The target is a phage tail protein from Paracoccaceae, or possibly one domain of it. Its binding site is largely helical, with a contribution from β-strands.

Target sequence: MKFVLVQSPTVWWPVTVRVPDDATPGKMSEQKLKVQFVIRDRDQTLDRQEEYAALETERERLAFEEDDMVSIIRGWDGVVDGNGNPVPFSEEMLRAAWKKAWFRLGVNLALQEILLGKEAQTGN

Starting binder, a 124-residue nanobody: DVQLVESGGGLVQPGGSLRLSCAYSGSVSNIYAVDWYRQAPGKERELVAGISRLILYGADSTNYADSVKGRFTISRDSAKNTVYLQMNSLKPEDTAVYYCNAIYDEDGSIYDYWGQGTQVTVSS

Predicted starting complex, target first:
């Protein structure tokens, strides 16, 4: 297969969210989903790093990170509510999920896998 | 193999300060996240603070449990492969064994390891 040059390529990637196990104190439980990411080129990446570094407060950095994730996440699969019903992807639901520290960590780990050129650690 | 060594625990009076260290050694080149947990006698292990790499911005992201926010600060010294937890304004409720948990990449696989813990005692 040849390399396909596109301006803003996307990839579906597995994301594993690790949360404390309700039934077993001290153990972690894995929750799995897939997320569609926009992949930035080097210049786009450097621009965002420079913008982030120029922010003066932690509140600005947290808001910047949330908005930036909204700009690069284009879909998800395997998200359910407390009753087990699917939660369709939307900006509103993504911002709600982003409030959870475990979700943020899972997404950041997935992005590191993508950007370092590694195979996914777990399949969905 | 990766080894985690916690240090810096001890006995301190209420209102005092301690700095915990989590040093990681071995052949690990990429630590994605380091979390501090604590477990008091008869209680479940709980997340205290975490630090993760924001690869998109070349920076670190921190998070804190509500009970320690504003009193504890987590930081990383990548040159020393060490994560610190600065604990200020300590309260008797902070008495616990503190554990670090590191999430890292080795040869394309994501692993996590736990330290053996360090005791923090806040007592008048």
């Amino acid at each position: 297969m040849k390399f396909v040059l596109v301006q803003s390529p996307t990839v579906w990637w597995p994301v594993t969210v690790r949360v404390p196990d309700d039934a077993t104190p001290g153990k972690m439980s894995e929750q799995k989903l897939k997320v569609q990411f926009v992949i930035r080129d080097r210049d786009q990446t450097l621009d965002r790093q420079e913008e982030y570094a120029a922010l003066e407060t932690e509140r600005e950095r947290l808001a910047f990170e949330e908005d930036d994730m909204v700009s690069i996440i284009r879909g998800w699969d395997g998200v359910v509510d407390g009753n087990g019903n699917p939660v369709p992807f939307s900006e509103e639901m993504l911002r709600a999920a982003w409030k959870k520290a475990w979700f943020r960590l899972g997404v950041n780990l997935a992005l590191q896998e993508i950007l370092l050129g590694k195979e996914a650690q777990t399949g969905n | 193999d990766v080894q985690l060594v916690e240090s810096g625990g001890g006995l301190v009076q209420p209102g005092g300060s301690l700095r915990l260290s989590c040093a990681y050694s071995g052949s690990v080149s990429n630590i994605y996240a380091v979390d501090w947990y604590r477990q008091a006698p008869g209680k479940e292990r709980e997340l205290v603070a975490g630090i993760s790499r924001l690869i998109l911005y070349g920076a670190d992201s921190t998070n804190y449990a509500d009970s320690v926010k504003g009193r504890f600060t987590i930081s990383r010294d990548s040159a020393k492969n060490t994560v610190y937890l600065q604990m200020n304004s300590l309260k008797p409720e902070d008495t616990a064994v503190y554990y670090c948990n590191a999430i890292y990449d080795e040869d394309g696989s994501i692993y996590d390891y736990w330290g053996q813990g360090t005791q923090v005692t806040v007592s008048s």

All structures and binding outcomes are computed, and none is measured. Numbering is sequential along each chain and follows no antibody scheme. Of the binder's three recognition loops, CDR1 and CDR2 initially meet the target's helices, while CDR3 reaches its Arg18 and C-terminal segment. Each mutation is made on the best design so far, called the baseline.

## Trial 1: Tyr57Asp

Introduced into this binder, Tyr57Asp is a predicted setback for binding. The CDR2 tyrosine lies against target Arg48, Tyr52, Phe64 and Asp68, hydrogen-bonding to the last. The variant cannot be placed reliably, plausibly because aspartate removes the ring and brings like charge near Asp68.

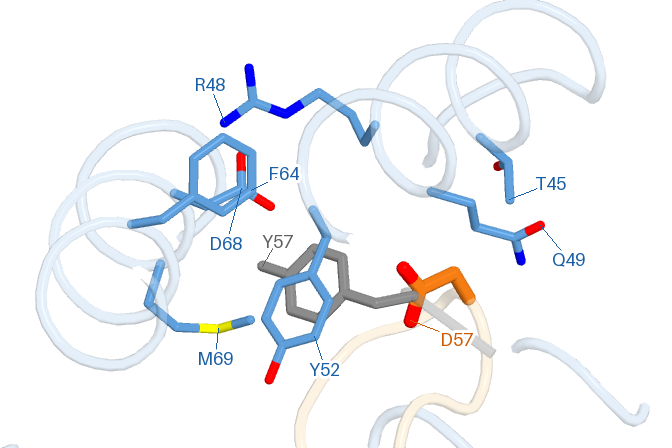
Tyr57Asp overlaid on the baseline pose, with the old side chain gray, the new orange, and target residues including Tyr52, Phe64 and Asp68 blue. Here and below, any dashes link polar atoms that lie close in one sampled model; a bond that most other predictions lack is treated as absent in the text.

## Trial 2: Tyr57Arg

Modelling of Tyr57Arg against the target places it below the baseline. Arginine could in principle pair with target Asp68, yet no dependable pose emerges. Complementary charge apparently cannot replace the tyrosine's aromatic packing.

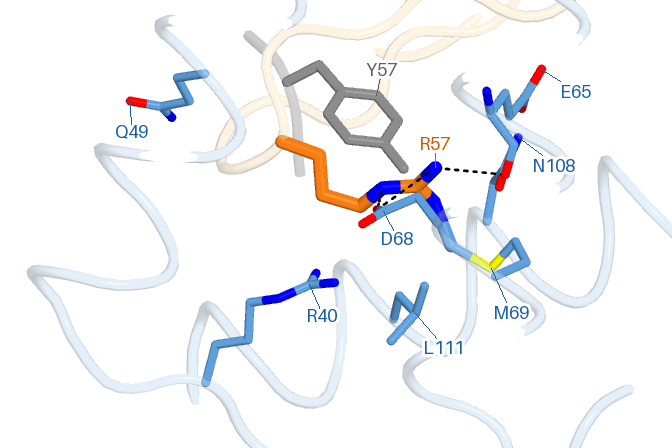
Tyr57Arg with target Glu65, Asp68 and Met69.

## Trial 3: Leu54Phe

The predicted effect of Leu54Phe is to weaken the interaction. This CDR2 leucine rests on target Tyr52 and Glu65. With phenylalanine the binder's position becomes uncertain, suggesting that a rigid ring fits poorly here.

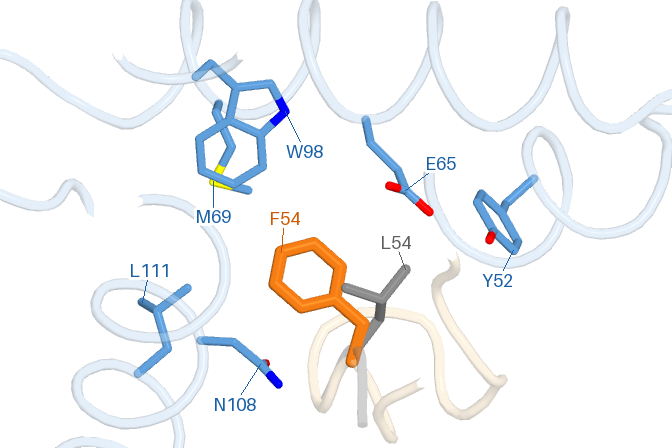
Leu54Phe with target Tyr52, Glu65 and Met69.

## Trial 4: Gly108His

One would expect the Gly108His variant to bind far more tightly than the baseline. The CDR3 glycine offers only a backbone hydrogen bond to target Gln121. Histidine lies against target Trp13, Pro14 and Ala120, hydrogen-bonds to Glu113, and makes backbone hydrogen bonds to Thr16 and Lys32. Its ring, able both to pack and to hydrogen-bond, probably anchors the loop on the strands.

Elsewhere, binder Asn30 gains a hydrogen bond to target Lys118, binder Tyr32 trades target Gln112 for Leu105 and Asn108, and binder Tyr57 leaves target Arg48. The mutation is carried forward.

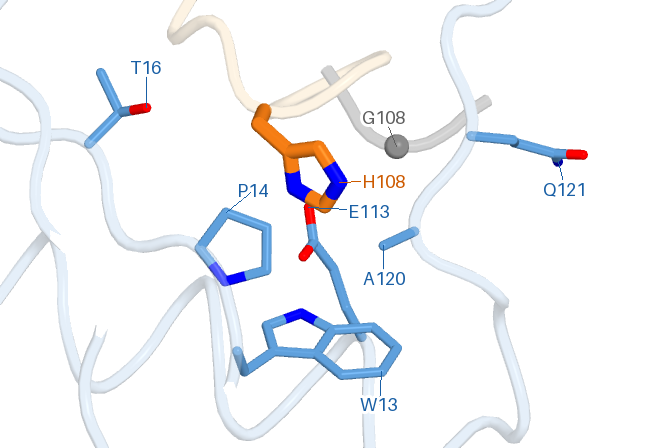
Gly108His with target Trp13, Pro14 and Glu113, the old binder overlaid on the new pose.

## Trial 5: Ile110Asp

In the new baseline, Ile110Asp is a large setback for predicted binding. The CDR3 isoleucine contacts target Thr16, Arg18 and Leu109, with a backbone hydrogen bond to Glu30. The variant has no reliable pose, consistent with the cost of burying a carboxylate where hydrocarbon bridges strand and helix.

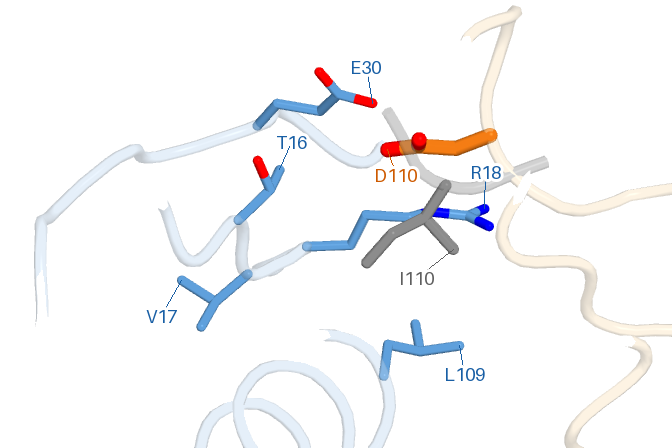
Ile110Asp overlaid on the baseline pose, with target Thr16, Arg18 and Leu109.

## Trial 6: Tyr32Asp

Computation places Tyr32Asp below the baseline. The CDR1 tyrosine covers target Leu105, Asn108 and Leu109, whereas aspartate meets Leu109 and Gln112. Binder Ser109 also loses its hydrogen bond to target Glu30. Despite new contacts elsewhere, a short, charged side chain seems ill suited to these leucines.

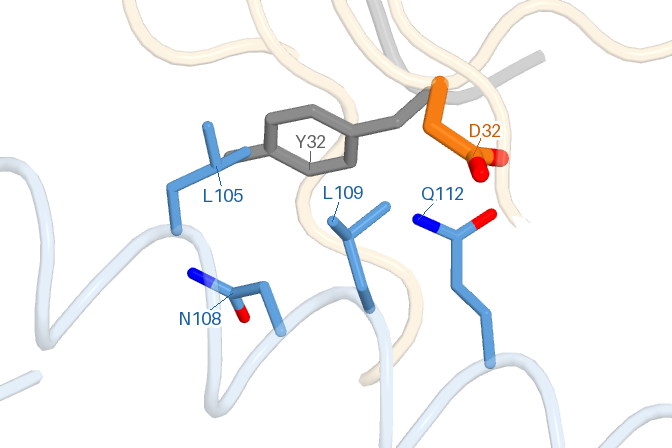
Tyr32Asp with target Leu105, Asn108, Leu109 and Gln112.

## Trial 7: Ser109Pro

Ser109Pro is predicted to weaken the interaction greatly. The CDR3 serine hydrogen-bonds to target Glu30, while proline only grazes target Gln121. Among other shifts, binder His108 loses its backbone hydrogen bond to target Thr16, and binder Asp105 leaves target Leu109. Proline's restricted backbone may reshape the loop.

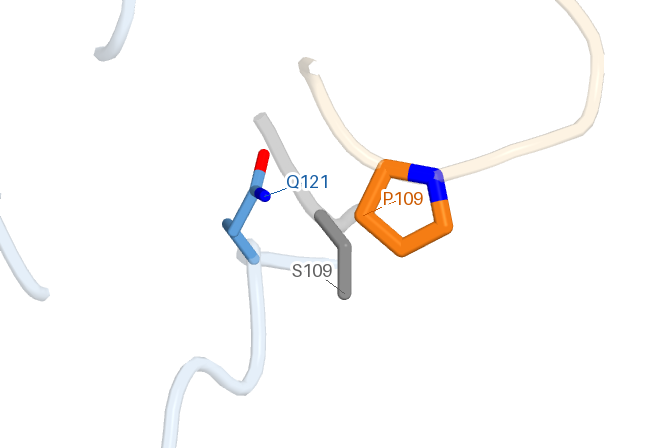
Ser109Pro with target Gln121, the old binder overlaid on the new pose.

## Trial 8: Leu54Phe

One would expect Leu54Phe, now on the baseline carrying His108, to make binding far weaker. Leucine still rests on target Tyr52, and phenylalanine again leaves the pose unresolved. The new CDR3 contacts do not appear to make the ring tolerable.

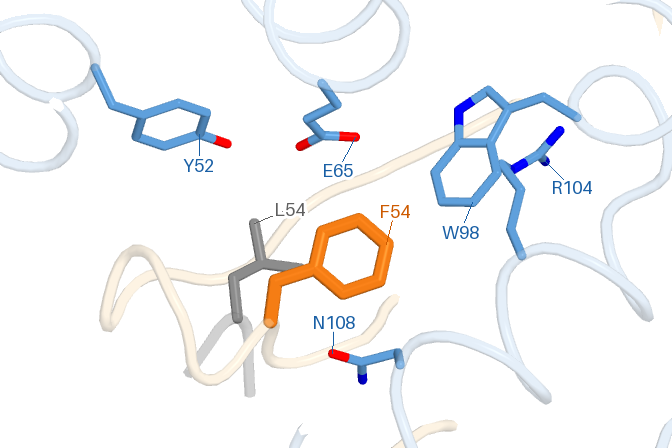
Leu54Phe with target Tyr52, Glu65 and Trp98.

## Trial 9: Leu54Met

Introduced at the same position, Leu54Met is a large predicted setback. Methionine is hydrophobic and flexible, yet yields no trustworthy pose. Taken with phenylalanine, this suggests that leucine's compact, branched shape matters beside target Tyr52.

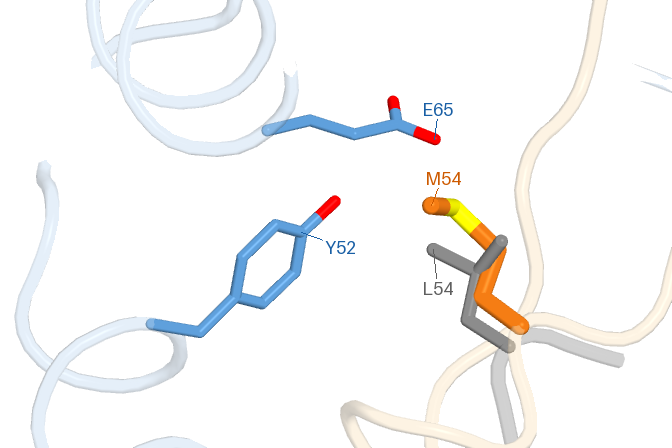
Leu54Met with target Tyr52 and Glu65.

## Trial 10: Leu56Arg

Modelling of Leu56Arg places it above the baseline. The CDR2 leucine contacts target Leu111 and Leu115. Arginine keeps Leu111, adds target Met69, and forms a salt bridge with Glu65 and a hydrogen bond to Asn108. Its aliphatic stem probably preserves packing while its charged tip reaches polar partners. Although binder Asn30 loses its hydrogen bond to target Lys118, the mutation is carried forward.

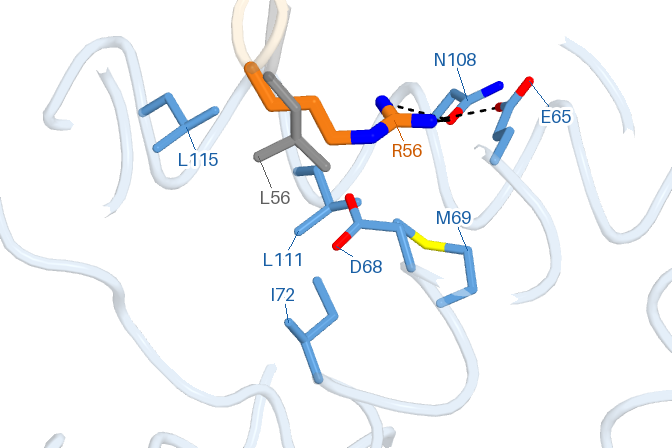
Leu56Arg with target Glu65, Met69, Asn108 and Leu111.

## Trial 11: Ser109Tyr

The computed effect of Ser109Tyr is a weaker interaction. In this baseline serine only brushes target Glu30 and Lys32, and tyrosine finds no lasting partner. Binder His108 gains contacts with target Glu119 and Gln121, which hints at a shifted loop, but the contacts do not clearly explain the loss.

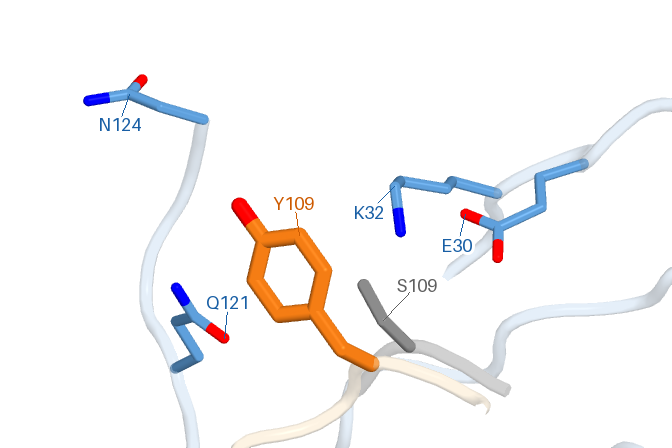
Ser109Tyr with target Glu30, Lys32 and Gln121.

## Trial 12: Tyr104Leu

One would expect the Tyr104Leu variant to bind more tightly than the baseline. The CDR3 tyrosine has no persistent target contact, and leucine only just reaches target Leu109. So marginal a contact leaves the gain largely unexplained. The mutation is carried forward.

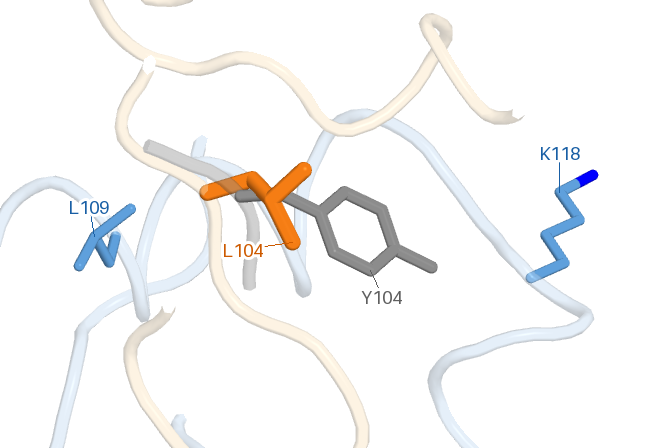
Tyr104Leu with target Leu109 and Lys118.

## Trial 13: Tyr57His

Introduced into this baseline, Tyr57His is a large setback for modelled binding. Tyrosine sits against target Arg48, Tyr52 and Phe64 and hydrogen-bonds to Asp68, whereas the variant's placement is uncertain. The smaller, more polar ring may be unable to span these partners.

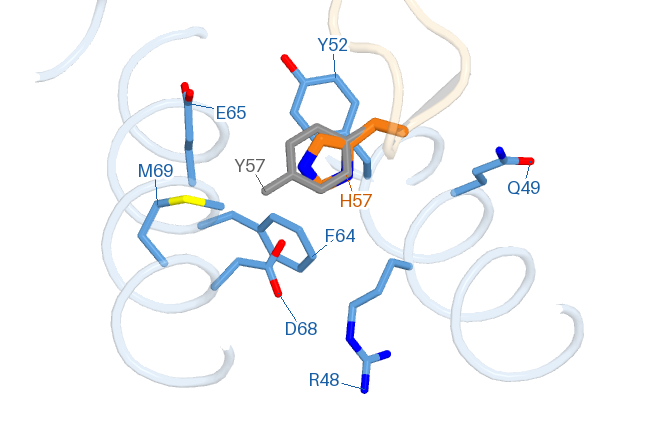
Tyr57His overlaid on the baseline pose, with target Arg48, Tyr52, Phe64 and Asp68.

## Trial 14: Gly58Asn

Computation places Gly58Asn level with the baseline. The CDR2 glycine scarcely meets target Gln49, and asparagine settles against it. The added contact apparently contributes little, and glycine is retained.

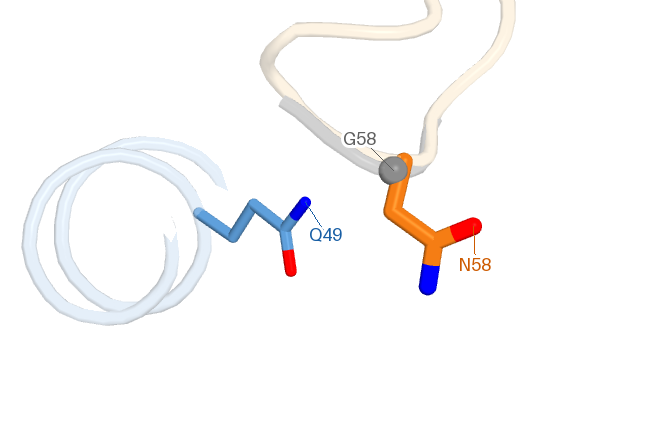
Gly58Asn with target Gln49.

## Trial 15: Ile103Leu

Ile103Leu is predicted to leave binding essentially unchanged. The CDR3 isoleucine skims target Leu105, while leucine packs against both Leu105 and Leu109. Binder Ile110 also gains a backbone hydrogen bond to target Arg18. These additions bring no evident advantage, and the baseline stands.

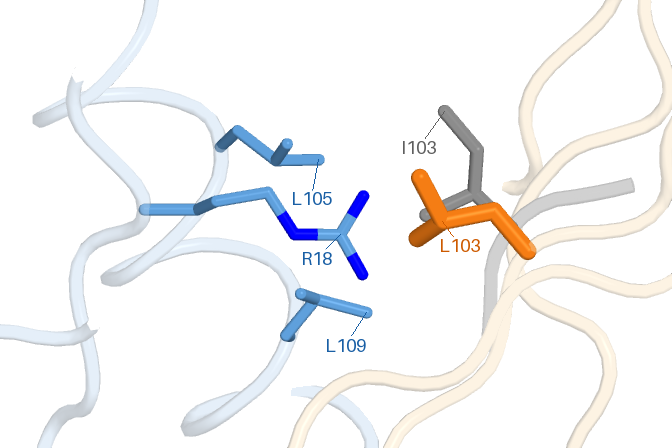
Ile103Leu with target Arg18, Leu105 and Leu109.

## Resulting design and target preferences

The best design is Leu56Arg/Tyr104Leu/Gly108His, which has a confidently modelled interface and is predicted to bind far better than the start.

Final sequence: DVQLVESGGGLVQPGGSLRLSCAYSGSVSNIYAVDWYRQAPGKERELVAGISRLIRYGADSTNYADSVKGRFTISRDSAKNTVYLQMNSLKPEDTAVYYCNAILDEDHSIYDYWGQGTQVTVSS

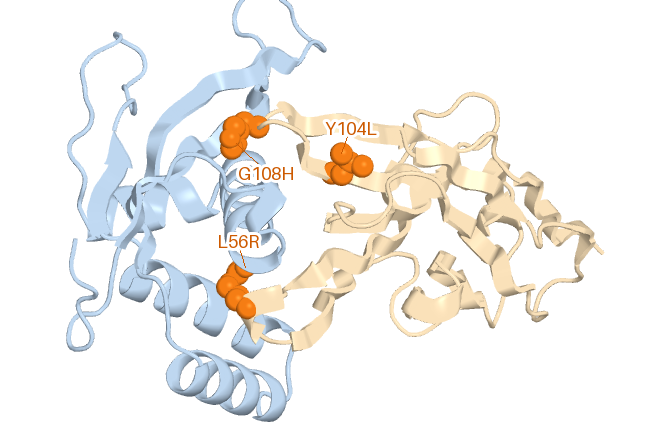
The final complex, with the target pale blue, the binder pale orange and the Leu56Arg/Tyr104Leu/Gly108His side chains as orange spheres.

On the helices, the predictions favor tyrosine at binder position 57, against target Tyr52, Phe64 and Asp68, and leucine at 54, beside target Tyr52. They prefer arginine at binder position 56, combining packing with a salt bridge to target Glu65, and tyrosine at 32, over target Leu105 and Leu109.

On the strands, they favor histidine at binder position 108, against target Trp13 and Pro14, and hydrophobic isoleucine at 110. Serine suits binder position 109 and leucine 104, although neither makes much contact, while positions 58 and 103 tolerate the mutations tried.

The predictions disfavor aspartate at binder positions 32, 57 and 110, arginine or histidine at 57, phenylalanine or methionine at 54, and proline or tyrosine at 109.